Antibody variants against an ABM domain-containing protein

The surface this antibody Fv covers is mostly helical, bordered by a loop and a strand, and mixes exposed hydrophobic side chains with charged ones. It belongs to the target, an ABM domain-containing protein from Rhodobacterales. Binding was never measured: every structure and outcome here is a computed prediction.

Target sequence: MTEAVIIELQPLPGQYTRLAVLVKQMVEQVREYPGCLQADTLLAPDRNEIAIFQRWETAEAFSDYLIWRSKQEDFAQLHTLLAAEPGFKSFALGTGA

Starting design: VH: EVQLVQSGAEVKKPGSSVKVSCKASGGNFRKYYISWVRQAPGQGLEWMGGILPRYDAENYAQKFQGRVTITADESTSTAYMELSSLRSEDTAVYYCARRRTVGAKKFYVSWGQGTLVTVSS VL: NFMLTQPHSVSESPGKTVTISCTRSSGSIGSSSVYWYQQRPGSAPTTVIYRNDKRPSGVPDRFSGSIDSSSNSASLTISGLKTEDEADYYCQSLDYSRIAEVFGGGTKLTVL

In silico complex, binder last:
């Protein structure tokens, strides 16, 4: 069963555009990580919010990606742009959608 | 089926370090995440950290950050956990465990037999 | 950080059904997958449930897992209890924000 995850990001004041650029680059990389089926950036500038939708072969593949990501320089850079720790929500994919 | 074989029991003095090994026999070592979990006498399981040997990428529980080092040697299919500045409360059985990083049925597939580390003066 | 709280002990008679709870202290239980481990005395743990409700090969179908979002908990249910089921049971979940694993405190199951 595939794992669907929404990663919610809250930019610091004045950092929305910088965060959006960084997230776009990170999303391009994650699409090539083993077990990633899909990754998309979701933008809501009027709510000062960026989210990432990802689908993975398994929850464990997503967890392994996060371990790998945590060792990359862009991970540290991401945290300098955030007002809070990223939020994570897991979902099963709905049938027929 | 791959077996995980850990190094033998150790008795250590406070302030010293211990390095426990976990050797995987058979299988492709690069396809696994190797985790370290300890259990103090009469207590529950406590995750310490783990490593993706393929990427040399480790993660640690916040409690052990700065005292634990987890490494892997692909040529010998062996993972290592080193815990420094030992205290009496570090007395525990230390387990390694592995799971596949890709595939439909990923979970901790096997656990090592455990290594008792006793810290006493 | 979140914690996973389990009852310290449960007991039930052979042939009956027992449920072991695993309650998450903050954030939703559904935010990541839940795993269950069995540990007999003197032995390493073994996995009995992965990704909430799935059984590895060799685990009897009398073991089942579930999630209850209203109580913010996961449950391990063992039906048709056998004396061999007497063990300690641990739930575990992944903390994505800390890139960490969290174990419950463990539950001692006694089969009387």
């Amino acid at each position: 069963m595939t794992e669907a995850v929404i990663i919610e990001l809250q930019p610091l004041p004045g950092q929305y555009t910088r965060l959006a650029v960084l997230v776009k680059q990170m999303v391009e990389q994650v699409r090539e990580y083993p077990g990633c089926l899909q990754a998309d950036t979701l933008l809501a500038p009027d709510r000062n919010e960026i989210a990432i939708f990802q689908r993975w072969e398994t929850a464990e593949a997503f967890s392994d990606y996060l371990i790998w990501r945590s060792k990359q320089e862009d991970f540290a850079q991401l945290h300098t742009l955030l007002a809070a720790e990223p939020g994570f929500k897991s979902f099963a994919l709905g049938t027929g959608a | 089926e791959v077996q995980l074989v850990q190094s033998g029991a150790e008795v250590k003095k406070p302030g010293s370090s211990v390095k426990v090994s976990c050797k995987a026999s058979g299988g492709n070592f690069r396809k696994y995440y190797i985790s370290w979990v300890r259990q103090a006498p009469g207590q529950g399981l406590e995750w310490m950290g783990g490593i993706l040997p393929r990427y040399d990428a480790e993660n640690y529980a916040q409690k052990f950050q700065g005292r634990v080092t987890i490494t892997a040697d692909e040529s010998t299919s062996t993972a290592y956990m080193e815990l420094s500045s030992l205290r009496s409360e570090d007395t525990a059985v230390y387990y390694c465990a592995r799971r596949r990083t890709v595939g439909a049925k990923k979970f901790y597939v096997s656990w090592g037999q455990g290594t008792l580390v006793t810290v006493s003066s | 950080n979140f914690m996973l709280t389990q009852p310290h002990s449960v007991s039930e008679s052979p042939g009956k059904t027992v449920t072991i709870s695993c309650t998450r202290s903050s954030g939703s239980i559904g935010s990541s997958s839940v795993y269950w481990y069995q540990q007999r005395p003197g032995s390493a743990p073994t996995t009995v449930i992965y990704r909430n409700d799935k059984r590895p090969s060799g685990v009897p179908d009398r073991f089942s897992g579930s999630i209850d979002s209203s109580s913010n908990s996961a449950s391990l249910t063992i039906s048709g209890l056998k004396t061999e089921d007497e063990a300690d049971y641990y739930c575990q979940s992944l903390d994505y924000s800390r890139i960490a694993e969290v174990f419950g405190g463990g539950t001692k199951l006694t089969v009387l």

Binder residues are labelled heavy or light, and numbering is sequential along each chain. The starting design is the first running best.

1. The first variant is heavy N59F/light I99V. Heavy N59 rests against target I67, and light I99 against target L66, I67 and F75. Predicted recognition of the target is far poorer, so the starting design stays. The variant cannot be placed reliably. Added bulk at one site or lost bulk at the other may spoil the fit around target I67.

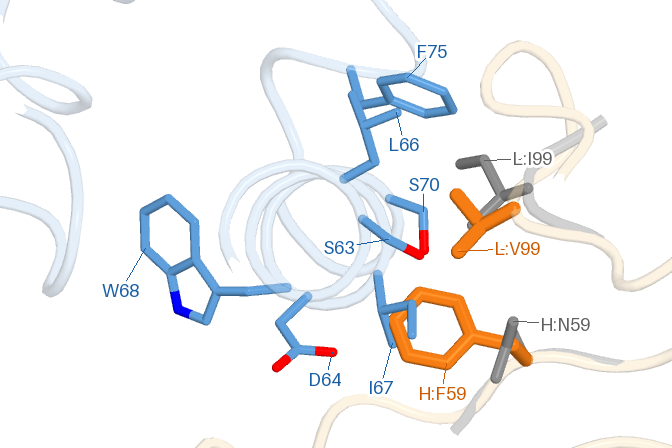
Heavy N59F/light I99V is overlaid on the earlier pose near target L66, I67 and F75, with old side chains gray, new ones orange and target residues blue. Only one of the repeated predictions is pictured each time, with dashes for its possible hydrogen bonds; the text follows the consensus of the predictions, so the two can differ.

2. The change is light R51E/I99L. Light R51 touches target T58 and forms a salt bridge with target E60, while light I99 meets target L66, I67 and F75. The modelled hold is much looser, and the pair is dropped. No dependable pose emerges. Repulsion between the new glutamate and target E60 is plausible, though leucine's different branching could also contribute.

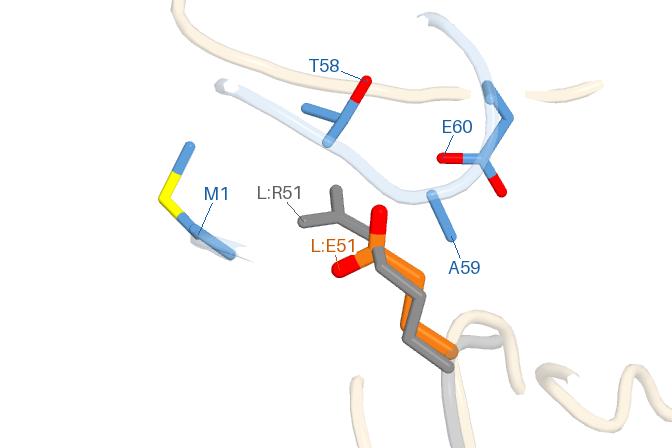
Light R51E is shown beside target T58, A59 and E60.

3. Heavy V102G removes a CDR-H3 side chain that leans on target P34. On this prediction, the mutation would make binding stronger, and the variant becomes the running best. The glycine backbone hydrogen-bonds to target T58 and D64. Being small and flexible, glycine probably lets the loop approach these polar partners more closely.

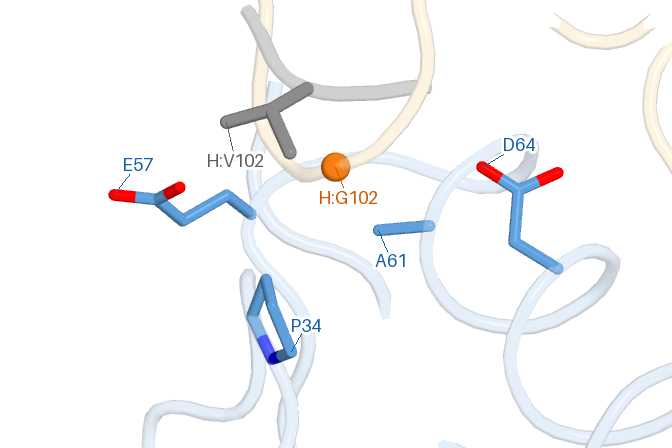
Heavy V102G is shown with target P34, E57, A61 and D64.

4. Heavy L52K/A57Y alters CDR-H2, where heavy L52 lies against target D64 and I67, and heavy A57 only grazes target I67, W68 and K71. What the pair does is sharply reduce predicted binding, so it is set aside. The model settles on no clear arrangement. A charge in a packed site could be responsible, as could a large ring where alanine stood.

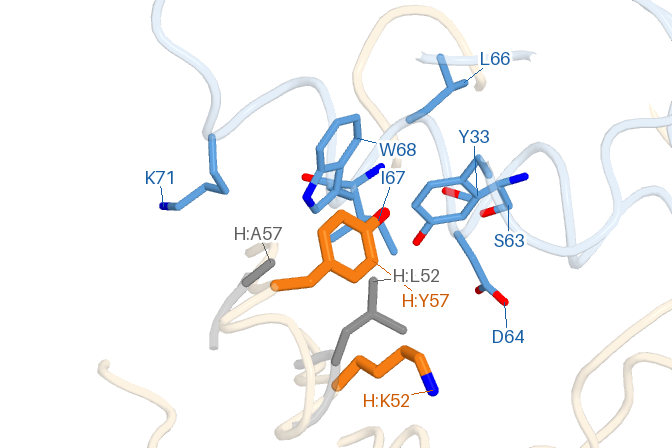
Heavy L52K/A57Y is overlaid on the earlier pose near target D64, I67, W68 and K71.

5. Light I99R replaces the CDR-L3 isoleucine lying against target L66, I67 and F75. It makes computed binding far weaker, and isoleucine stays. The new contacts are too uncertain to describe, but this mutation stands alone, so the loss belongs to it. A long, charged side chain probably suits this hydrophobic patch poorly.

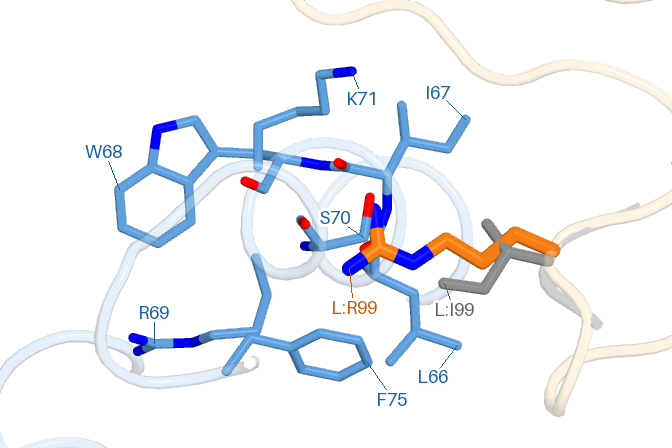
Light I99R is overlaid on the earlier pose beside target L66, I67, S70 and F75.

6. Next comes heavy V109D/light Y96K. Heavy V109 has no lasting contact with the target, whereas light Y96 nestles against target F62, L66 and F88. In this variant, predicted recognition is much poorer, and neither mutation is kept. No trustworthy pose is available. Trading an aromatic ring for a charge among hydrophobic neighbours is a likely cause, although the aspartate might also disturb CDR-H3.

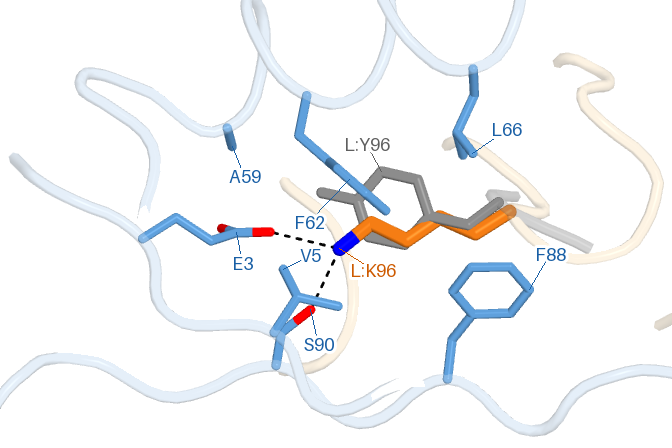
Light Y96K is shown with target F62, L66 and F88.

7. The change is heavy G102V/light G30Y. The heavy G102 backbone bonds to target T58 and D64, and light G30 just brushes target S90. The expected hold is far looser, so both glycines stay. The pose shifts, valine touches target P34 again without the backbone bonds, and tyrosine still only skims target S90. Undoing the earlier gain probably explains some of the loss, but the tyrosine's share is unknown.

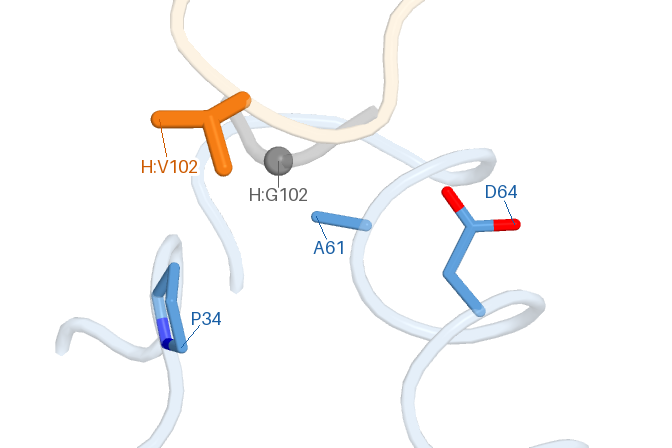
Heavy G102V is shown near target P34, A61 and D64.

8. Heavy L52N puts a polar side chain of similar size in place of the leucine against target D64 and I67. On this prediction, binding would be much weaker, and leucine is retained. Asparagine loses both partners and makes only glancing contact with target Y33, which suggests that the site depends on nonpolar packing.

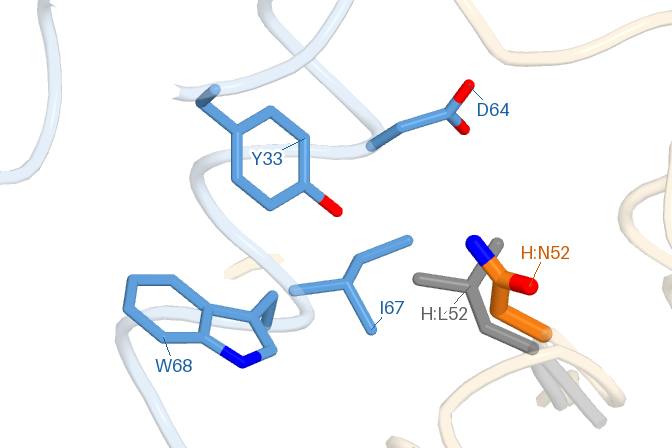
Heavy L52N is shown among target Y33, D64, I67 and W68.

9. Heavy Y33R replaces the CDR-H1 tyrosine that rests on target I67. Its effect is to cut predicted binding severely, and the running best is unchanged. Arginine still touches target I67, so the contacts alone do not explain the loss. A flexible, charged chain may cover isoleucine less well than a ring does.

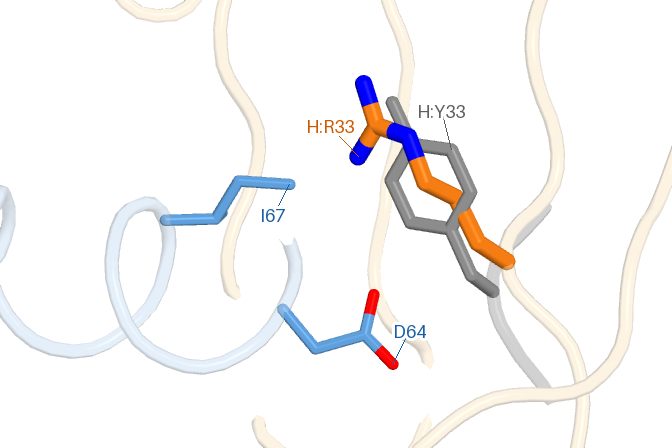
Heavy Y33R is shown beside target D64 and I67.

10. Heavy E58W replaces a CDR-H2 glutamate that forms a salt bridge with target K71. It leaves modelled binding about the same and is not carried forward. Tryptophan lies along target K71, with a backbone hydrogen bond to that residue, and heavy A57 takes over from heavy N59 against target I67. These contacts may offset the lost charge pair.

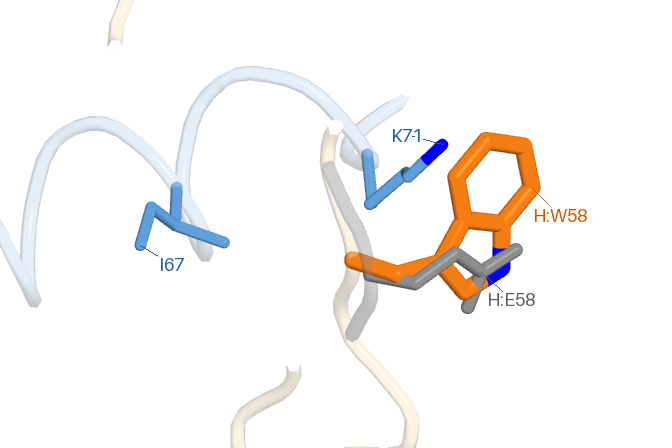
Heavy E58W is shown with target I67 and K71.

11. Heavy L52R/light R51E changes the leucine against target D64 and I67, along with the arginine that touches target T58 and pairs with target E60. In this variant, computed recognition is far poorer, and both mutations are dropped. The binder's placement is unresolved. Lost nonpolar packing and charge repulsion both fit the earlier variants, but cannot be separated here.

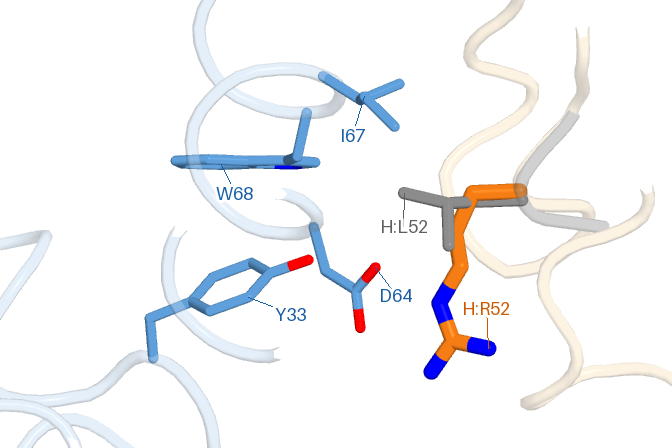
Heavy L52R is overlaid on the earlier pose near target Y33, D64, I67 and W68.

12. The change is light L94F/S97W, in CDR-L3. Light L94 scarcely reaches target S63, and light S97 only skims target P86 and F88. The predicted hold is tighter, making this the running best. Phenylalanine settles against target S63 and I67, while tryptophan spreads across target F75, L78, H79, L82, E85 and P86. Heavy R99 gains a hydrogen bond to target S63, and light S31 now touches target F88 and bonds to its backbone. Meanwhile, heavy T101 leaves target D64 and heavy G102 loses its backbone bonds. The rings probably fill enough open space to outweigh those losses, though neither can be credited alone.

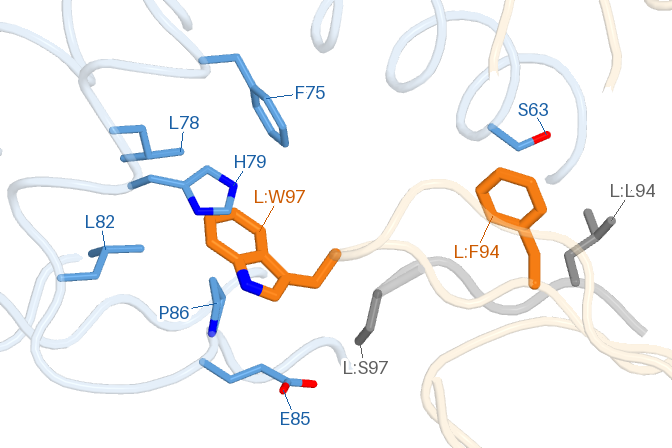
Light L94F/S97W is shown with target S63, F75, H79, L82 and P86.

13. Heavy Y108G removes a CDR-H3 ring that has no consistent target partner. On this prediction, binding would be essentially no different, and the running best keeps its tyrosine. Glycine likewise makes no lasting contact, while heavy E58 gains a backbone hydrogen bond to target K71. The ring appears to contribute little to the interface.

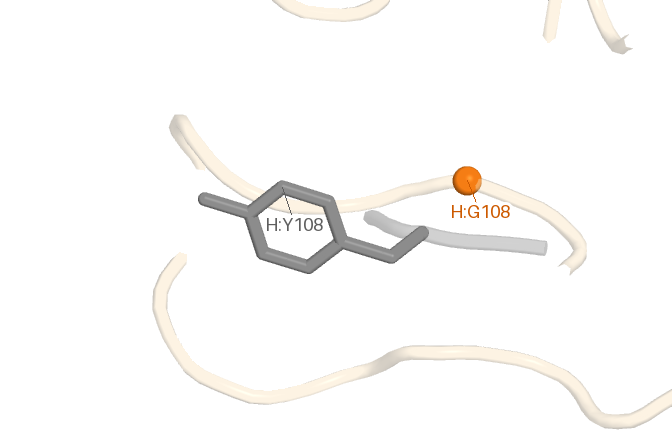
Heavy Y108G is shown with no target residue near enough to draw.

14. Next is heavy N59V/light S31I. Heavy N59 touches target I67, while light S31, in CDR-L1, touches target F88, bonds to its backbone and has a backbone hydrogen bond with target S90. What the pair does is boost predicted binding, and it joins the running best. Valine stays against target I67, and isoleucine keeps the serine's contacts except the hydrogen bond to target F88. Heavy T101 returns to target D64, and backbone bonds link heavy G102 to target T58 and heavy E58 to target K71. Light K54 and Y96 lose touch with target M1 and S63, respectively. Nonpolar side chains plausibly match target I67 and F88 better, though their separate effects are unknown.

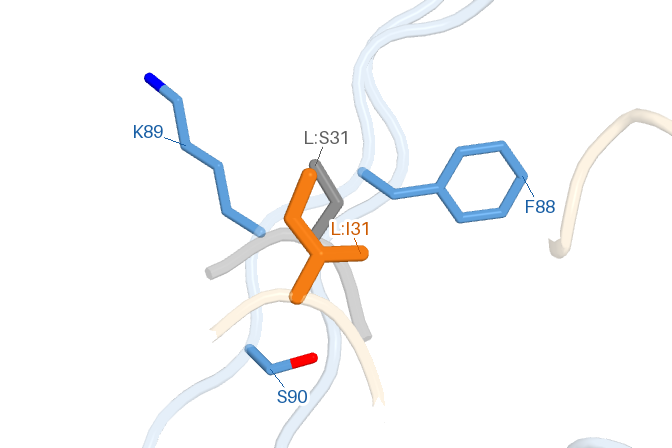
Light S31I is shown beside target F88, K89 and S90.

15. Heavy L52W/Y55G enlarges the residue against target D64 and I67 and removes the ring against target Y33 and W68. It makes expected binding far weaker and is not kept. Tryptophan meets target Y33 instead of the leucine's partners, and glycine holds no stable contact. Light I31 gains packing with target K89 and S90, and light S33 bonds to target E60, but these apparently cannot replace the lost CDR-H2 contacts.

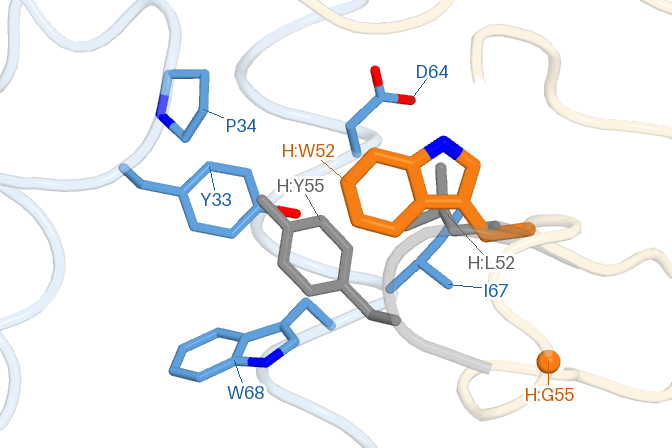
Heavy L52W/Y55G is shown among target Y33, D64, I67 and W68.

16. Heavy Y33F/light Y96A trims the hydroxyl from the tyrosine on target I67 and removes the ring against target F62, L66 and F88. In this variant, predicted recognition is much poorer, and the running best stands. Phenylalanine still meets target I67, but alanine reaches only target F88. The backbone bond to target S90 passes from light I31 to light G30, and light I31 picks up target V5 and K89. Lost packing at light 96 seems the likelier cause, although the missing heavy-chain hydroxyl may matter too.

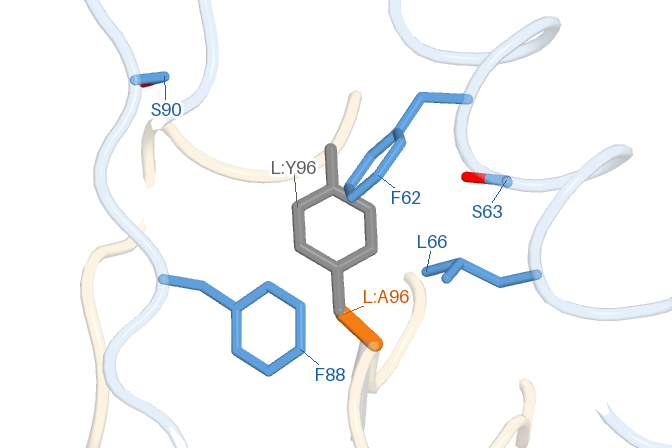
Light Y96A is shown with target F62, L66, F88 and S90.

The overall best is variant 14, carrying heavy N59V/V102G and light S31I/L94F/S97W. It is predicted to bind far better than the starting design, and its interface is modelled with confidence.

Final design: VH: EVQLVQSGAEVKKPGSSVKVSCKASGGNFRKYYISWVRQAPGQGLEWMGGILPRYDAEVYAQKFQGRVTITADESTSTAYMELSSLRSEDTAVYYCARRRTGGAKKFYVSWGQGTLVTVSS VL: NFMLTQPHSVSESPGKTVTISCTRSSGSIGISSVYWYQQRPGSAPTTVIYRNDKRPSGVPDRFSGSIDSSSNSASLTISGLKTEDEADYYCQSFDYWRIAEVFGGGTKLTVL

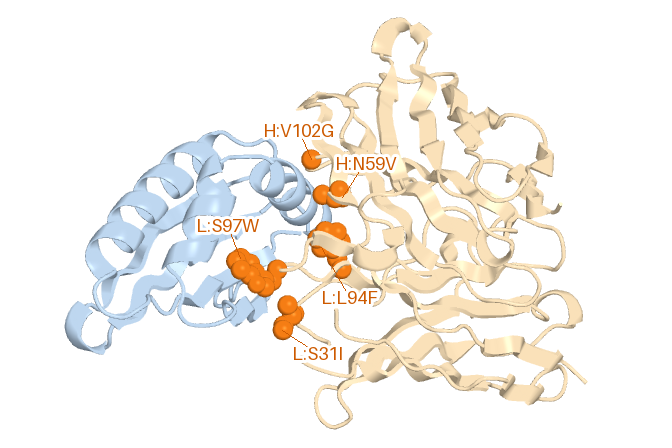
The final complex shows the target in pale blue and the binder in pale orange, with side chains that differ from the start as orange spheres.

The predictions favor close-fitting, largely nonpolar cover around target L66 and I67: a ring at heavy 33, leucine at heavy 52, valine at heavy 59 and isoleucine at light 99. They also favor aromatic side chains in CDR-L3, with light F94 on target S63, light Y96 on target F62, L66 and F88, and light W97 across target F75, H79, L82 and P86. Heavy Y55 covers target Y33 and W68, and light I31 meets target F88. Several of these preferences rest only on paired mutations.

Along the polar edge, the models favor glycine at heavy 102, whose backbone reaches target T58 and D64. The best design also pairs target E60, D64 and E85 with light R51, heavy R99 and light R98, respectively. Heavy 58 and 108 tolerate the replacements tried.

The clearest things to avoid, on these predictions, are arginine at heavy 33 or light 99 and a polar residue at heavy 52. Paired mutations also argue against an acid facing target E60, bulky rings at heavy 52 or 59, and removing the rings of light Y96 or heavy Y55.